# An antibody Fv against a TfoX N-terminal domain-containing protein

The binder covered a mostly helical surface near the N-terminus of its target, a TfoX N-terminal domain-containing protein from Alphaproteobacteria. Acidic side chains lay beside hydrophobic ones along this stretch.

Target sequence: MSDLMETVLIERTRELIPDDNVEQKKMFGSTCFMVNGNMLICASKRGLMARVGKDQEAEALSKPHATPCRPAGRPMPGFIRVEPEGIESDKDLKSWVDLARNYVCALPPKQAKPRKSKSGKARP

Starting Fv: VH: EVQLVESGGGLVQPGGSLRLSCAASGFTLRRADMNWVRQAPGKGLEWVANIRAKDGKTYYVDSVRGRFTISRDNAKNSLYLQMNSLRAEDTAVYYCARIIELQDPWRIAIMLYWGQGTLVTVSS VL: DIQMTQSPSTLSASVGDRVTITCRASQSINNHLAWYQQKPRKAPKLLIYKASSLYSGVPSRFSGSGSGTEFTLTISSLQPDDFATYYCQQSYSNPYTFGGGTKVEIK

Co-folded model of the target and the binder:
Amino acid sequence: MSDLMETVLIERTRELIPDDNVEQKKMFGSTCFMVNGNMLICASKRGLMARVGKDQEAEALSKPHATPCRPAGRPMPGFIRVEPEGIESDKDLKSWVDLARNYVCALPPKQAKPRKSKSGKARP
Amino acid sequence: EVQLVESGGGLVQPGGSLRLSCAASGFTLRRADMNWVRQAPGKGLEWVANIRAKDGKTYYVDSVRGRFTISRDNAKNSLYLQMNSLRAEDTAVYYCARIIELQDPWRIAIMLYWGQGTLVTVSS
Amino acid sequence: DIQMTQSPSTLSASVGDRVTITCRASQSINNHLAWYQQKPRKAPKLLIYKASSLYSGVPSRFSGSGSGTEFTLTISSLQPDDFATYYCQQSYSNPYTFGGGTKVEIK
């Protein structure tokens, strides 16, 4: 999808996440939505990546346009890629947000504070 | 689905006042830069006013500065244009529009979503 | 304010014609230019953003080019549905000014 449609997807996704503690981070060329420090969903030009957990993976893969997430060909259990066709409507996008929230919102909170400046990098 | 619906237009005498409303649905208005754009009958489009999502800062075209006030009510998810000291040249269809911002690498504002417009006629 | 000068103001063409509309900015706006189509009694619709990027669902016969101060919108083969008024708009700085419009009329 275009950069404009990617931006629209990011904004649509934010609107459908009801949680107050939502942070957006850039990760792997994607905009990732974090709930209490846990990754929920990432949006990019290639569509969506949803963290649904292992127990929901079979249900998630039965949905249209869903495939296992395989970065660099390696399996990533509990993560599902959704093609843009599978999230064209807000109804479909919301169903993915809800599925991911069923797993992620049950996780313990993470990242209570920002990491130190220059994590993994020298200071000037 | 993003929708914008303007209302409050009508016939008003020179020197009079009118308040336009724009009801937003499908997104949270406080997160978006919002604009009023007008079009006099048989004429081109003219940008009128902007309210910035980030800090609520407002901007106006010179011809309306001091007479028009853009505002929002986040609880009602609505945008307003208070128009005072109306003049014949303010006669126009008034549109509200939502900006989508791209990062590339500068911010690029795109008026992607528009309402249907509401007609204001200033005449004796 | 940045002035946007659009030409021609009115253009008559036949179905199948190549149509070119120009827009000139009073100062450099880099690629911060959008093109809109407007039909009577309707709100404008986005066609092109970033001077040359085609909005989703817009027919490929539409294209945009230019940067800095001079920009063009081209319709490669005019269709009946393209009978409309076209506006350029800069988004480089507030106020986000529009061109004066080009009305495309079919002969």

All structures, and all judgments of whether a change strengthened, weakened or preserved binding, were computed rather than measured. HC and LC mark the binder's heavy and light chains, numbered sequentially rather than by an antibody scheme. Each mutant was built on and compared with the template, the best design so far.

## 1. HC T28→L + LC Y55→W

With these changes, predicted affinity fell. HC T28, in CDR-H1, had hydrogen-bonded to target E15 through both backbone and side chain; leucine kept the backbone bond and replaced the other with packing. In CDR-L2, tryptophan extended LC Y55's contact with target L4 to M5, and the pose shifted. The added packing may not have repaid the lost bond and the movement.

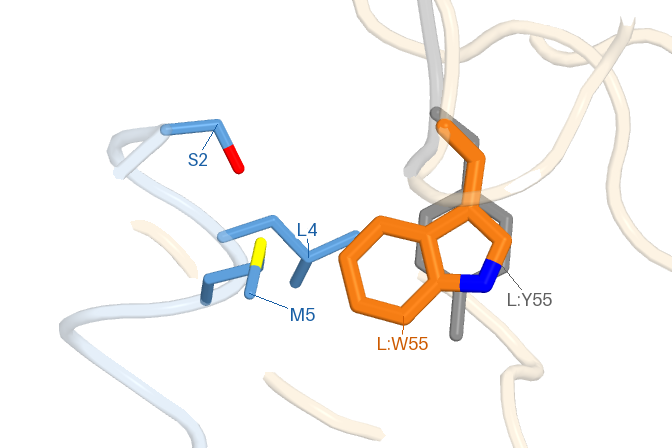
LC Y55→W beside target S2, L4 and M5, with the old side chain gray, the new one orange and target residues blue. Throughout, dashed lines are the polar contacts of just the one model drawn; the discussion ignores those that don't recur across predictions.

## 2. HC D104→L + HC Y113→M

This mutant's predicted grip was far looser than before. In CDR-H3, HC D104 had made no steady target contact and HC Y113 had only grazed target V8. The mutant could not be placed reliably, a loss those sparse contacts did not explain.

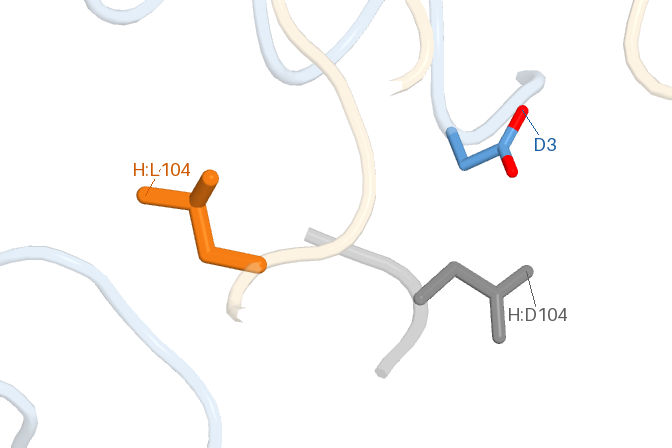
HC D104→L near target D3, with the mutant overlaid on the template's pose.

## 3. HC L102→A + HC D104→E

Swapped into the template, these changes severely impaired predicted binding. HC L102, in CDR-H3, had rested against target D3, L4 and T7, while HC D104 had no steady partner. No dependable pose emerged. Trimming the leucine plausibly removed useful packing, although HC D104 had also been replaced in mutant 2 and could have mattered indirectly.

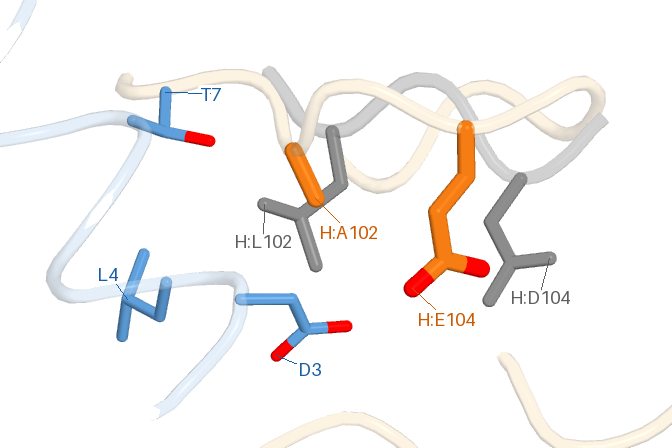
HC L102→A + HC D104→E with target D3, L4 and T7.

## 4. HC F27→E + LC Y49→K

This pair seemed to hurt predicted binding badly. HC F27 had lain against target E15, where a glutamate could be repelled. The framework residue LC Y49 had hydrogen-bonded to target D3 and packed against D3 and L4, a double role that lysine would probably fill poorly. The mutant's pose was unresolved.

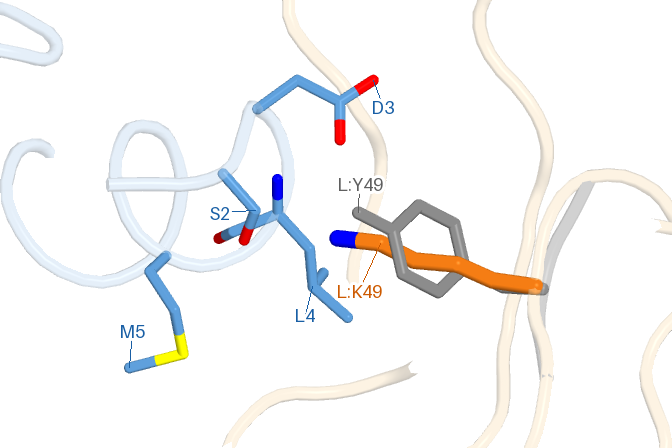
LC Y49→K overlaid on the template's pose, near target S2, D3, L4 and M5.

## 5. HC R98→H + LC Y49→K

Logged both changes. Predicted affinity: much worsened. HC R98, at the base of CDR-H3, had formed a salt bridge with target E11, which the shorter, mostly neutral histidine was unlikely to keep. Again no reliable pose was found. Lysine at LC 49 grew more suspect despite the acidic target D3 nearby, but it was never tested alone.

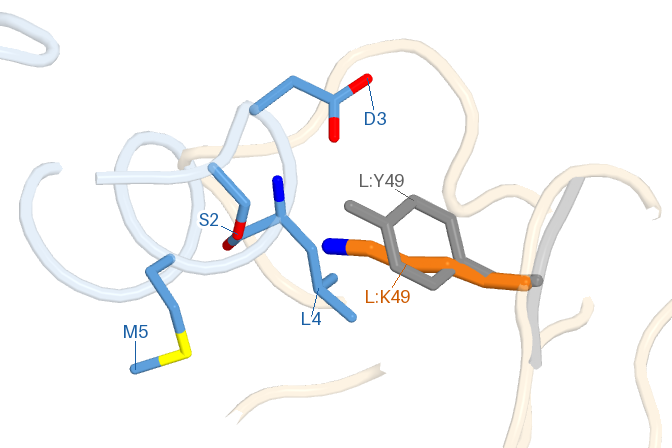
LC Y49→K beside target S2, D3, L4 and M5, superimposed on the template's pose.

## 6. HC K54→S + HC E101→T

With these changes, predicted affinity rose, and the mutant became the template. HC 54, in CDR-H2, had no steady contact before or after, and HC 101 only brushed target T7 in either form. The backbone hydrogen bond from HC E1 to target D90 was lost. The contacts did not explain the gain, though removing a negative charge near an acidic helix may have helped.

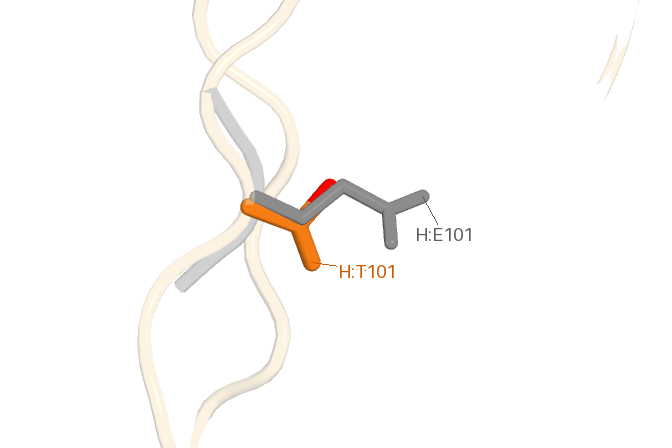
HC E101→T, with no target residue close enough to draw.

## 7. HC G26→S + HC F27→Y + HC Y113→Q

The triple mutant's modelled grip was looser than the template's. HC Y27 kept the packing against target E15, added R12 and hydrogen-bonded to the E11 backbone. HC S26 grazed target D90, while HC Q113 lost tyrosine's faint touch on target V8. The pose shifted, adding some packing elsewhere but removing HC T28's backbone bond to target E15 and HC I110's contact with target L4. The new contacts apparently did not compensate for the rearrangement.

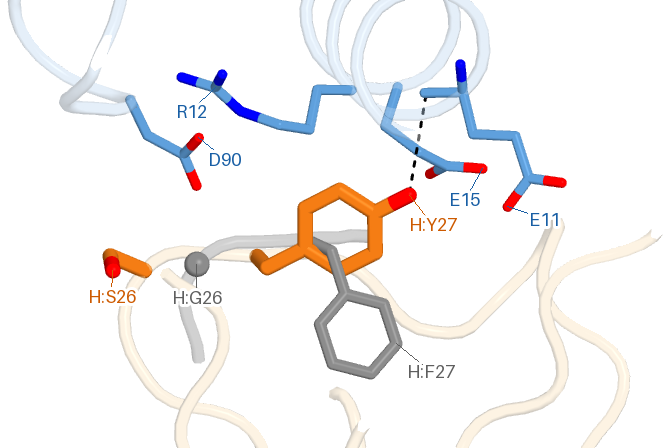
HC F27→Y + HC G26→S near target E11, R12, E15 and D90, with the old binder laid onto the new pose.

## 8. HC T28→K + HC R31→Q

Introduced into the template, these CDR-H1 changes impaired predicted binding. HC T28 had hydrogen-bonded to target E15, and HC R31 had formed a salt bridge with it while lying against target R14. Both replacements barely reached E15. Glutamine removed a positive charge next to R14, but losing the hold on E15 probably cost more.

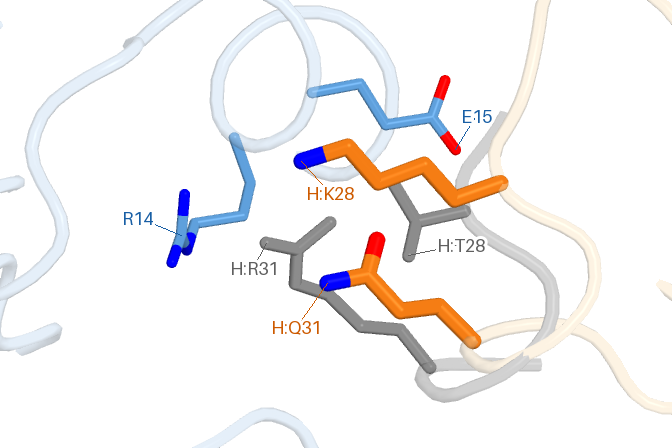
HC R31→Q + HC T28→K with target R14 and E15.

## 9. HC R98→K + HC I99→D

These changes seemed to help predicted binding and were carried forward. Lysine preserved the salt bridge to target E11, and HC 99 had no steady contact as either residue. HC I100 gained packing against target V8, while HC I110 lost target L4. CDR-H3 may have settled more favorably, but neither change could be credited alone.

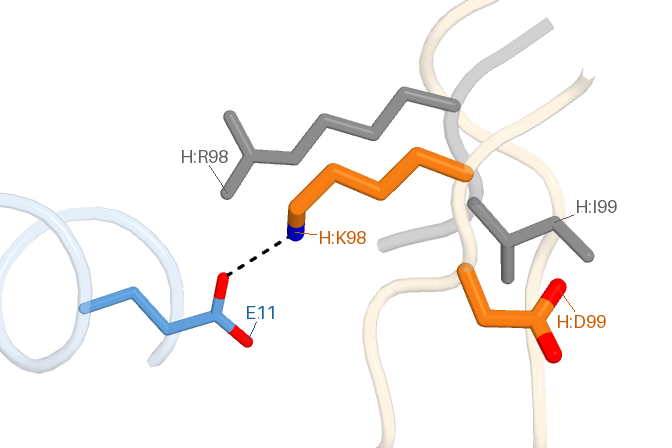
HC R98→K + HC I99→D with target E11.

## 10. HC G26→D + HC I100→R + LC Y92→K

Logged all three. Computed affinity: sharply worsened. HC I100 had sat against target L4, T7 and V8, a largely nonpolar patch probably ill suited to arginine. HC G26 had grazed target E15 and LC Y92, in CDR-L3, had packed against target R123, so both replacements risked like-charge repulsion. No trustworthy pose was available to check these ideas.

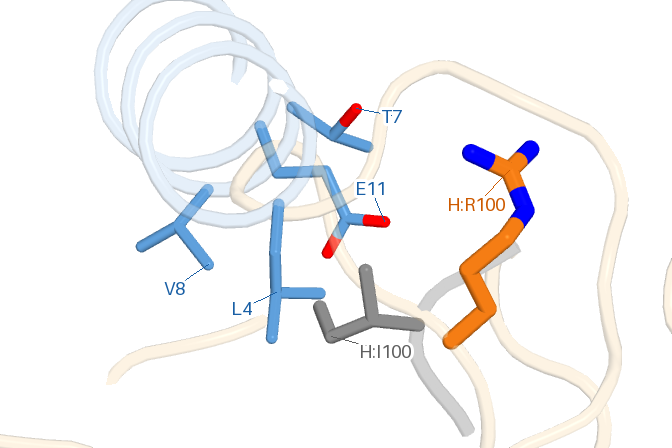
HC I100→R overlaid on the template's pose, with target L4, T7, V8 and E11.

## 11. HC T28→R + HC I100→V + HC W106→P

With these changes, expected affinity rose, giving a new template. HC R28 kept the backbone bond to target E15 and traded the side-chain bond for packing. The smaller HC V100 retained target L4, T7 and V8 and added E11, while HC I110 regained target L4. HC P106 lost tryptophan's slight contact with target R123. A snugger CDR-H3 fit was one plausible cause.

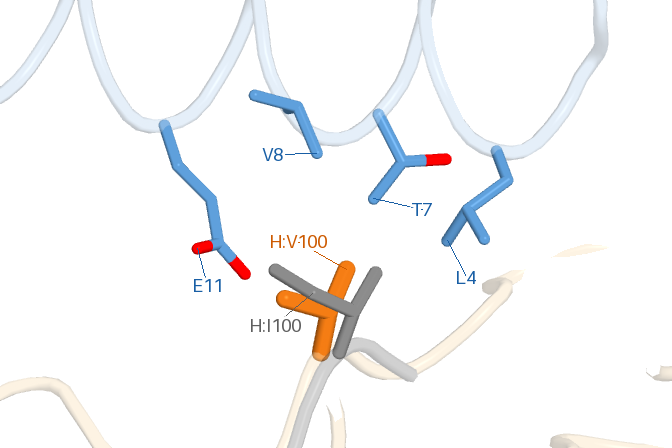
HC I100→V against target L4, T7, V8 and E11.

## 12. HC R28→T + HC L29→I

This mutant's predicted grip was about as tight as before, so the template stayed. Threonine restored the side-chain hydrogen bond to target E15 in place of arginine's packing, HC 29 still had no steady contact, and the pose shifted. This suggested that arginine at HC 28 was not the main source of the previous gain.

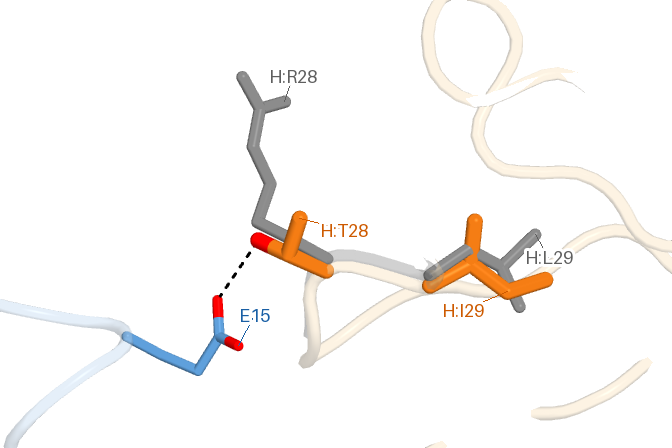
HC R28→T + HC L29→I with target E15.

## 13. HC L102→P + HC L112→I

Placed in the template, these CDR-H3 changes impaired modelled binding. Proline still packed against target D3 and L4, and HC 112 remained peripheral. In a shifted pose, HC T101 and Q103 gained backbone hydrogen bonds to target T7 and D3, respectively. However, HC V100 lost target V8 and E11, and HC I110 lost target L4. That packing may have been worth more than the new bonds.

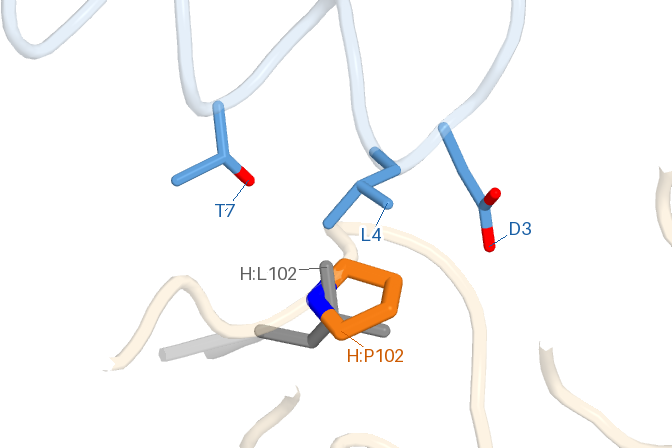
HC L102→P beside target D3, L4 and T7.

## 14. HC R31→K + HC L102→G + LC Y49→N

The combination seemed to hurt predicted binding greatly. HC K31 kept the charge but lost the salt bridge to target E15. HC G102 gave up the packing against target D3 and L4, and LC N49 kept L4 but let go of D3. The pose moved, and the shorter side chains probably loosened both ends of the interface.

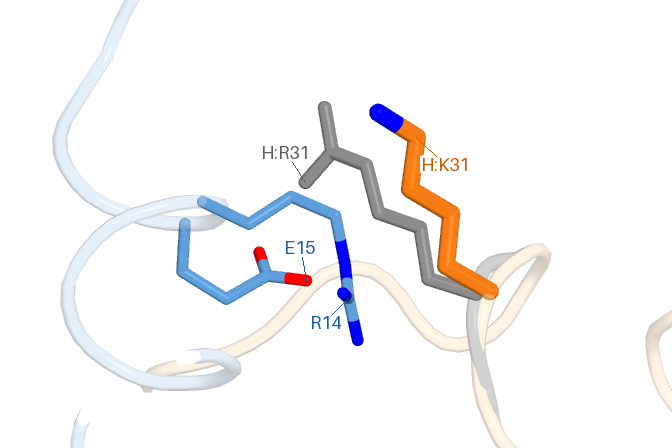
HC R31→K with target R14 and E15.

## 15. HC F27→Y + LC Y55→W + LC S56→G

Logged the three changes. Predicted affinity: worsened. HC Y27 packed against target E15 as phenylalanine had. LC W55 again reached target M5 as well as L4, but LC G56 largely lost serine's contact with M5. Both aromatic replacements had appeared in earlier losing mutants, so the cause remained open.

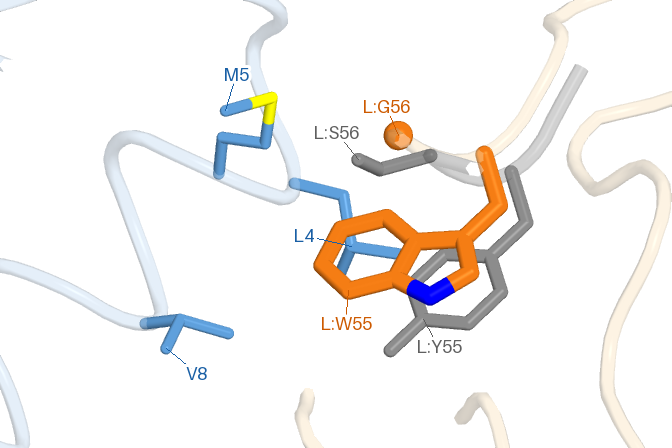
LC Y55→W + LC S56→G near target L4, M5 and V8.

## The final design and what the predictions favored

Mutant 11 was the best overall, with predicted binding far better than the start's. It carried HC T28→R + K54→S + R98→K + I99→D + I100→V + E101→T + W106→P with an unchanged LC, and its interface was modelled with confidence.

Final Fv: VH: EVQLVESGGGLVQPGGSLRLSCAASGFRLRRADMNWVRQAPGKGLEWVANIRASDGKTYYVDSVRGRFTISRDNAKNSLYLQMNSLRAEDTAVYYCAKDVTLQDPPRIAIMLYWGQGTLVTVSS VL: DIQMTQSPSTLSASVGDRVTITCRASQSINNHLAWYQQKPRKAPKLLIYKASSLYSGVPSRFSGSGSGTEFTLTISSLQPDDFATYYCQQSYSNPYTFGGGTKVEIK

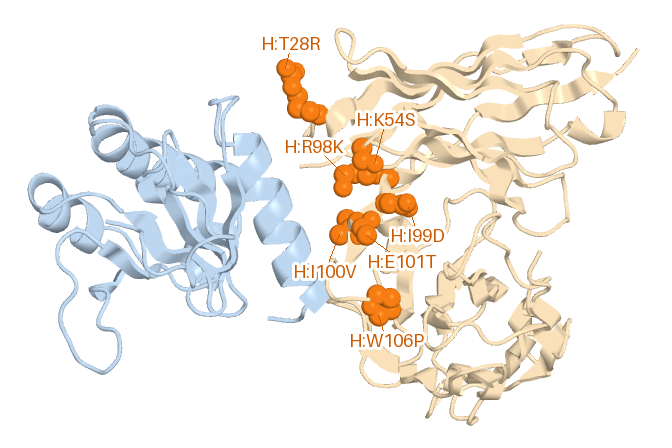
The final complex, with the target pale blue, the binder pale orange and side chains that differ from the start as orange spheres.

The predictions favored positive partners for the helix's acidic residues: LC K50 for target D3, HC K98 for target E11 and HC R31 for target E15. E15 was also held by HC F27 and the backbone of HC 28, where threonine and arginine both served. Around target L4, T7 and V8, they favored aliphatic side chains at HC 100, 102 and 110. Tyrosines at LC 49 and 55 flanked target L4, with LC S56 against target M5.

Designs fared worse when they put charge at HC 27, HC 100 or LC 49, shortened HC L102, gave up a salt bridge, or enlarged the aromatics at HC 27 and LC 55. Because changes always came in groups, these preferences were inferences. Every predicted improvement preserved the salt bridges and the aliphatic packing at HC 100 and 102.